Substitutions in a minibinder against a TipAS domain

The target is a TipAS antibiotic-recognition domain-containing protein from Eubacteriales.

Target sequence: MGEDYWYTIVQLFLVFPMWIEEVDKKYGSGTSNFIGKALKAYLGDYEPKLDKLYKNLTADLSKNPLSKEAQEIISHIVDETQRQHEVLKVEVGENYWSYQADQYLSEPILIKTLDNKYGSGASKFIGEALKFYAKNNKNQL

Starting minibinder: MFDFFFYSFEEQIVIAYKMFLVLVEEYDLSEEELVEYFAEKAEKKGGSKEAVEIFLDFIIKEGKKYYEKKKKKKQ

The predicted pose of the binder on its target:
Amino acid sequence: MGEDYWYTIVQLFLVFPMWIEEVDKKYGSGTSNFIGKALKAYLGDYEPKLDKLYKNLTADLSKNPLSKEAQEIISHIVDETQRQHEVLKVEVGENYWSYQADQYLSEPILIKTLDNKYGSGASKFIGEALKFYAKNNKNQL
Amino acid sequence: MFDFFFYSFEEQIVIAYKMFLVLVEEYDLSEEELVEYFAEKAEKKGGSKEAVEIFLDFIIKEGKKYYEKKKKKKQ
């Protein structure tokens, strides 16, 4: 669905400080705040397909991220991500999911974003699930 | 959400521009027409037409710049 990419682009702007900094540099101080308020209102309750999958994965953080159930949802996340990489002609390496797991476990902005969205500890739950996936599926990009 | 945390700002801009180009193809519109489409859609939802126009202008201009730079490197 084409609207997934529109909402994904909007979310990119709202999450990453460098985008804010570069927009204000190009268009003037206060521009990114103006854009951000408008885009937040526009998003409403729409959820891209990948966001729905991460929501399902993190629906109960007391569960085992290494479980068969969690890993099945992870496989769907991997499949959809690969489909998008093919469409966008984005090249990925053999260690892609290992790097992604590390980001979910350690990157402060990602942790804050996901924990605010899906509950305290959500980013670490995702990271542990992906880390296990990456170890068991090395060379299956 | 799409895995932007792995990428540099320049790579993020190129990916965002590629996503915009996929939308251009899917809607069968020019880049300018697609910008107007989303700006008008935002206005109908009570948002700001200008905010969408500035946002997409940034993506298109910076995206074209870095996308053409990468193509000329002959990777």

All structures and effects described here are model predictions, and none has been checked by experiment.

1. For the A16P+L23Y variant, binding probably deteriorates sharply. In the binder's first helix, P16 keeps alanine's contact with the target's W19 and adds I9, while Y23 stays against the target's Y5 and W6 and gains hydrogen bonds to its backbone. However, the binder's Q12 loses its hydrogen bond to that same W19. Proline lacks the amide hydrogen a helix needs, so it may be the culprit, though the two substitutions are not separated.

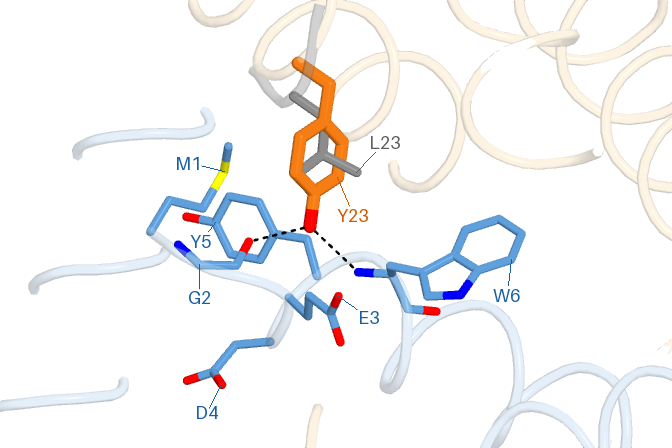
L23Y beside target residues M1 to W6, with the old side chain gray, the new one orange and the target blue. Dashes in these pictures mark polar contacts in a single prediction; a bond that most other predictions lack is treated as absent in the text.

2. Under A42L+F55N, the interface is predicted to become much weaker. L42, in the second helix, touches the target's Y42 just as alanine does. In the third helix, the parent's F55 nestles among the target's W6, I9, V10, F13, I35 and L39, of which N55 reaches only F13 and L39, and the binder settles differently. A small polar amide is plausibly a poor filling for so greasy a pocket.

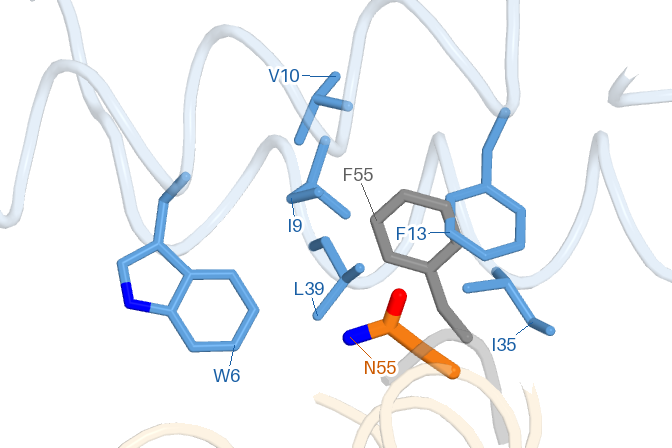
F55N among the target's W6, I9, V10, F13, I35 and L39.

3. With M1V+F9L+F55Y in place, the binder is expected to match the parent. At the N-terminus, V1 trades the target's V15 for Q11 and L12, and L9 preserves the contacts with the target's M18, W19 and E22. Y55 remains in the pocket and hydrogen-bonds to the backbone of the target's I9 and F13, suggesting that another aromatic ring can fit. The starting design remains the parent.

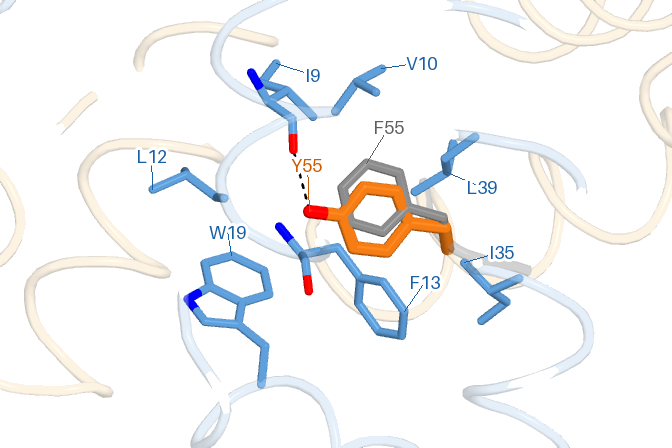
F55Y with nearby target residues, including I9, F13, W19 and L39.

4. The M1K+A16W variant looks, in the model, like a far worse binder than the parent. K1 finds no lasting partner, giving up methionine's contact with the target's V15 and a backbone hydrogen bond to its D51. W16 reaches beyond the target's W19 to L12 and F13, but the binder's Q12 again loses its hydrogen bond. Tryptophan may crowd a space suited to alanine.

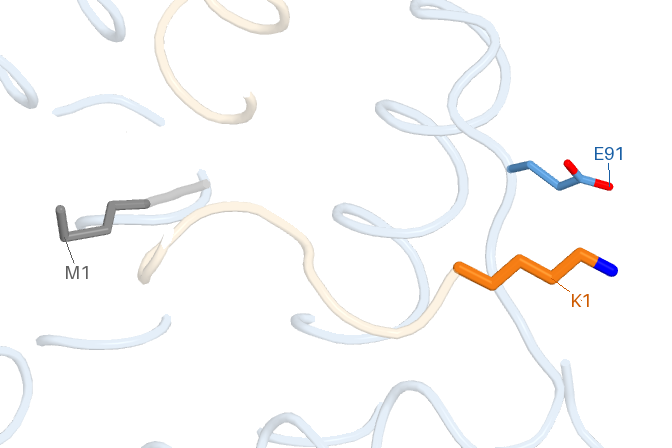
M1K near the target's E91, with the old binder overlaid on the new pose.

5. The predicted interface after Q12L+F38N+E50T is much less stable. Leucine at binder position 12 keeps glutamine's neighbors but cannot hydrogen-bond to the target's W19. In the second helix, N38 stays by the target's W6 and adds a hydrogen bond to its Y42, while T50 in the third lets go of the target's F34. The new bond apparently does not offset these losses.

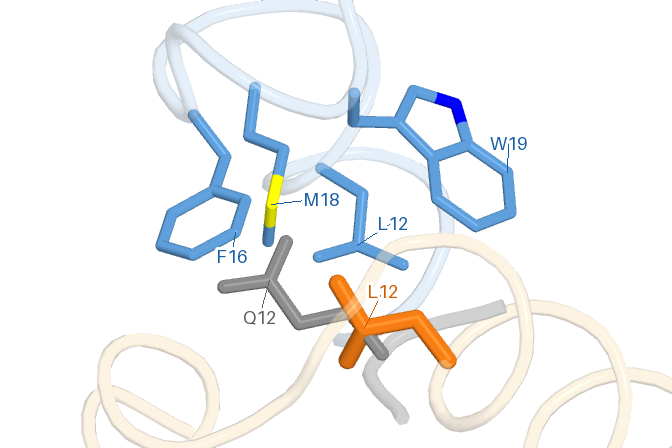
Q12L beside the target's L12, F16, M18 and W19.

6. Our model suggests that D3N+F38K+A42G leaves recognition of the target about the same. In the N-terminal loop, N3 hydrogen-bonds to the target's Q100 instead of Y96. K38 forms a salt bridge with the target's E3 as the binder's K41 loses its own, and G42 only grazes the target's Y42. The binder's Q12 loses its hydrogen bond here too, so that loss does not always bring a setback.

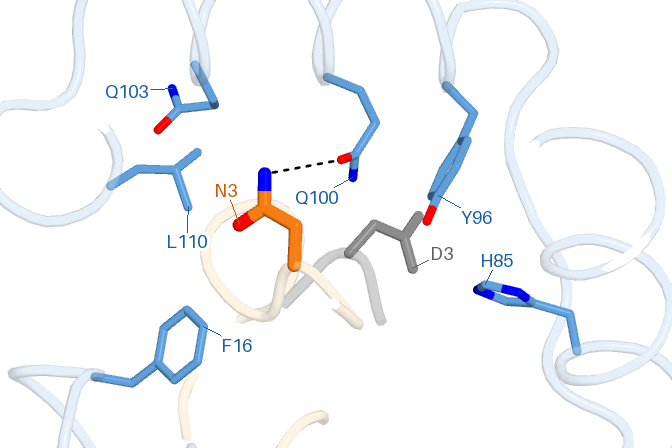
D3N with surrounding target residues, including H85, Y96 and Q100.

7. For the F6E+A42G variant, binding probably improves. E6, in the N-terminal loop, stays against the target's Y99 but drops phenylalanine's contact with Q100. G42 has little contact itself, yet the binder's F38 backbone and V52 now engage the target's Y42. Removing a methyl group may let that tyrosine settle closer, although A42G brings no net gain in the previous variant and F6E could matter as much. Both substitutions are carried forward.

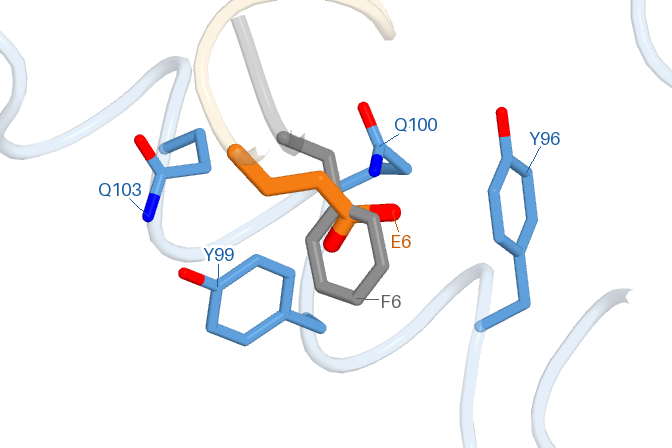
F6E beside the target's Y96, Y99, Q100 and Q103.

8. Under F5Y+L23M, the modelled interface becomes neither stronger nor weaker. Y5 retains the loop's contacts with the target's F16, I109 and L110 and adds V15, while M23 lies against the target's G2, Y5 and W6, just as leucine does. Both largely preserve size and hydrophobic surface, which may be what these sites need. Neither is kept.

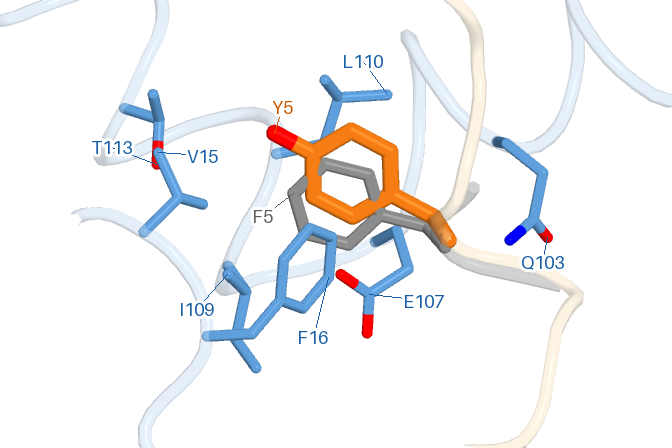
F5Y among target residues including V15, F16, I109 and L110.

9. With V35I in place, the binder should perform about as well as the parent. Neither side chain at this second-helix position has a lasting contact with the target, so the extra carbon presumably has nothing to grip. Valine stays.

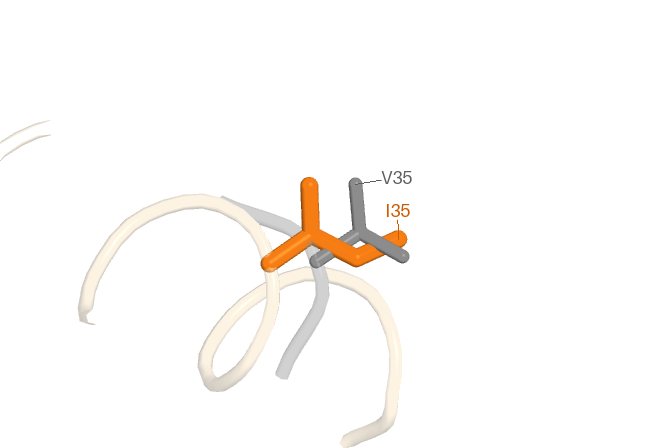
V35I, with no target residue near enough to be shown.

10. The F5L+I54E variant is predicted to be a much poorer binder than the parent. L5 still meets the target's F16, I109 and L110. The clearer change is in the third helix, where I54 covers the target's Y27, F34 and I35 and E54 merely brushes I35. Putting a charge against this hydrophobic patch is the likelier cause, though F5L may contribute.

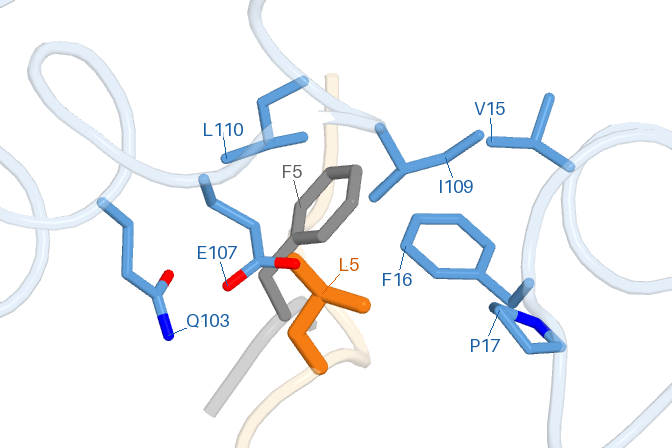
F5L near target residues including F16, E107, I109 and L110.

11. The interface after K41R is plausibly as stable as before. In the second helix, arginine keeps lysine's salt bridge with the target's E3 and adds a hydrogen bond to the target's Y42. The binder's Y27 gains a bond to that E3, but its K45 loses one to the Y42 backbone. The changes may roughly cancel, and the parent is unchanged.

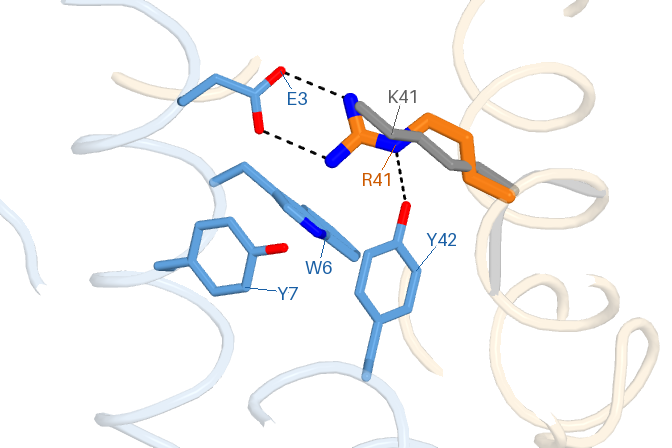
K41R beside the target's E3, W6, Y7 and Y42.

12. Our model suggests that E26P+F55Y hinders recognition. P26 gives up glutamate's hydrogen bond to the backbone of the target's G2 and may distort the first helix. Y55 loses touch with the target's V10, W19 and I35, and lacks the hydrogen bonds it makes in variant 3. Since tyrosine is tolerated there, suspicion leans toward proline.

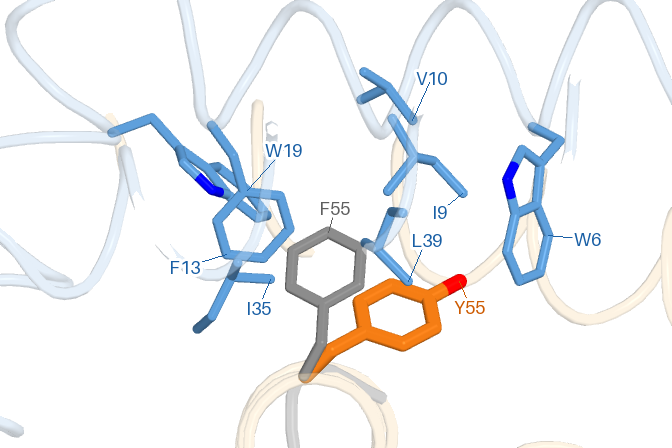
F55Y among target residues including W6, I9, F13 and L39.

13. For the D3N+F9Y+K41R variant, binding is likely to improve. N3 exchanges hydrogen bonds with the target's H85 and Y96 for one with Q100. Y9 keeps phenylalanine's contacts with the target's M18, W19 and E22, and R41 again links the target's E3 and Y42. K41R alone is neutral and D3N appears in a neutral variant, so the gain may come from F9Y or the combination; the contacts do not say which. All three enter the parent.

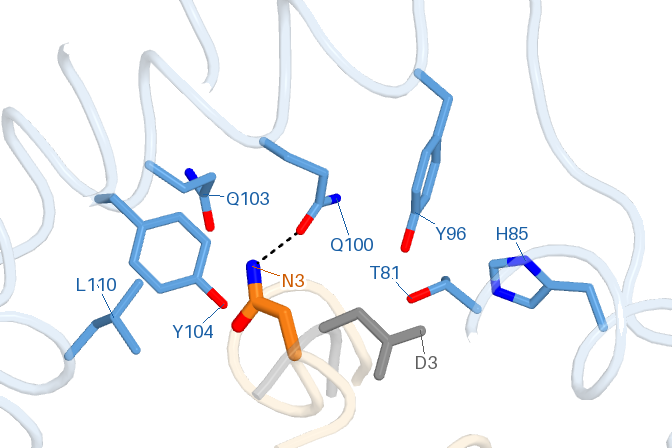
D3N with nearby target residues, including H85, Y96, Q100 and Q103.

14. Under F4L+D57V+F58Y, the interface is expected to weaken. In the loop, L4 keeps the target's L12 but loses T8 and F16. In the third helix, V57 cannot make aspartate's hydrogen bond to the target's Y27, and Y58 loses both a backbone bond to that tyrosine and contact with the target's E22. Any of these losses could be responsible.

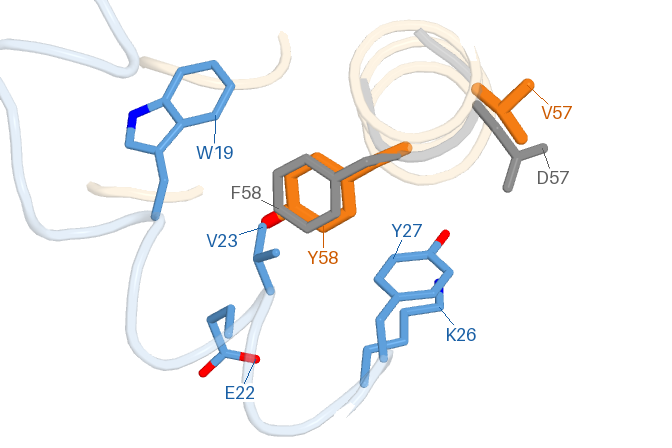
F58Y and D57V beside the target's W19, E22, V23, K26 and Y27.

15. With G47A in place, the binder is predicted to outperform the parent. In the loop between the second and third helices, glycine only skims the target's A38 and A41. Alanine rests against the target's A38 and Y42, and the binder's G42 backbone gains a hydrogen bond to that tyrosine. The methyl group probably fills a small gap and may steady the loop. This lone substitution earns the credit and is kept.

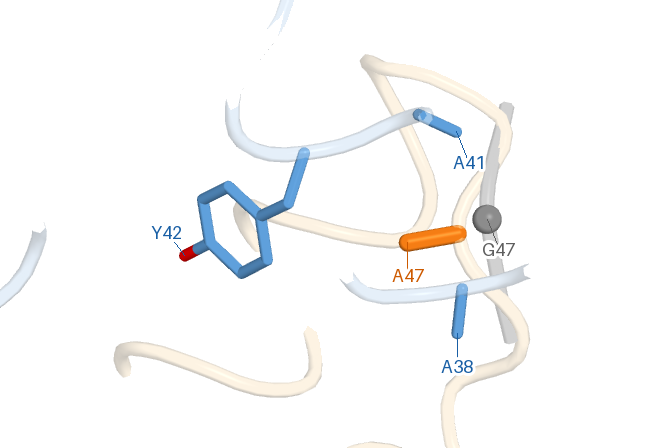
G47A beside the target's A38, A41 and Y42.

16. The I13L+R41K variant looks like a worse binder than the parent in the prediction. L13, in the first helix, touches the target's W19 as isoleucine does. K41 retains the salt bridge with the target's E3 but loses the hydrogen bond to its Y42, and the binder's Y27 no longer bonds to E3. Arginine may matter more in this parent than in variant 11, or leucine may fit less well.

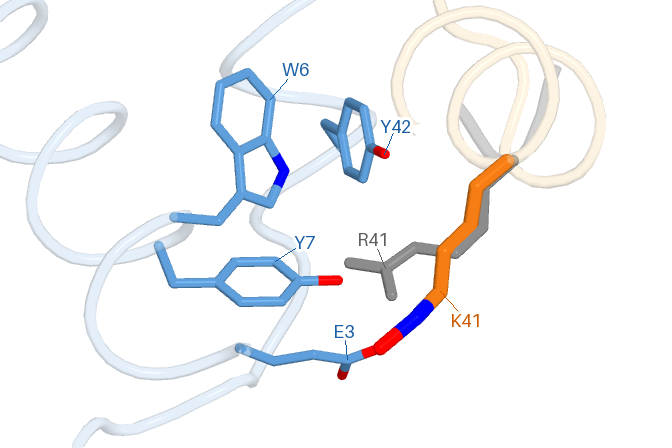
R41K beside the target's E3, W6, Y7 and Y42.

The best design overall is variant 15, which carries D3N+F6E+F9Y+K41R+A42G+G47A. It is predicted to bind far better than the starting design, and its interface is modelled with confidence.

Final minibinder: MFNFFEYSYEEQIVIAYKMFLVLVEEYDLSEEELVEYFAERGEKKGASKEAVEIFLDFIIKEGKKYYEKKKKKKQ

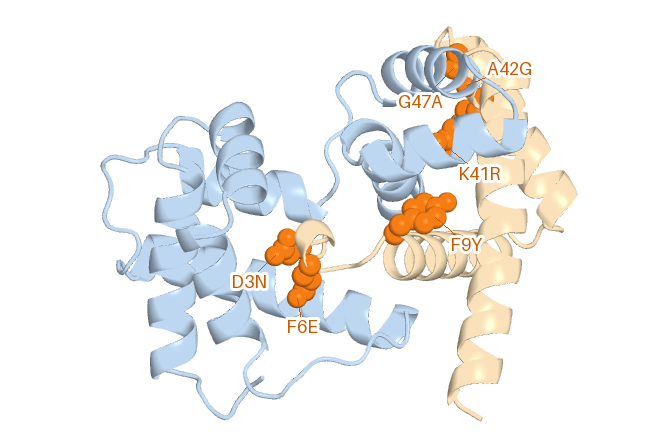
The final complex, with the target pale blue, the binder pale orange and side chains that differ from the start as orange spheres.

The predictions favor a binder that covers this target's hydrophobic surfaces. That means an aromatic ring at binder position 55 for the pocket around the target's I9, F13 and L39, a nonpolar side chain at 54 against the target's F34 and I35, and phenylalanine at 58 beside the target's V23 and Y27. In the N-terminal loop, the binder's F2, F4 and F5 cover the target's L88, L12, F16 and I109. Around the target's W19, the favored binder residues are Y9, Q12, I13 and a small A16.

Near the target's Y42, the predictions favor glycine at binder position 42, alanine at 47, and a positive residue at 41 that reaches the target's E3. Polar partners complete the interface, with the binder's N3 and E6 at the target's Q100, and its D57 at the target's Y27. They argue against proline in the first helix, bulk at position 16, a charge at 54 and a small polar residue at 55, although each of those warnings comes from a variant with more than one substitution.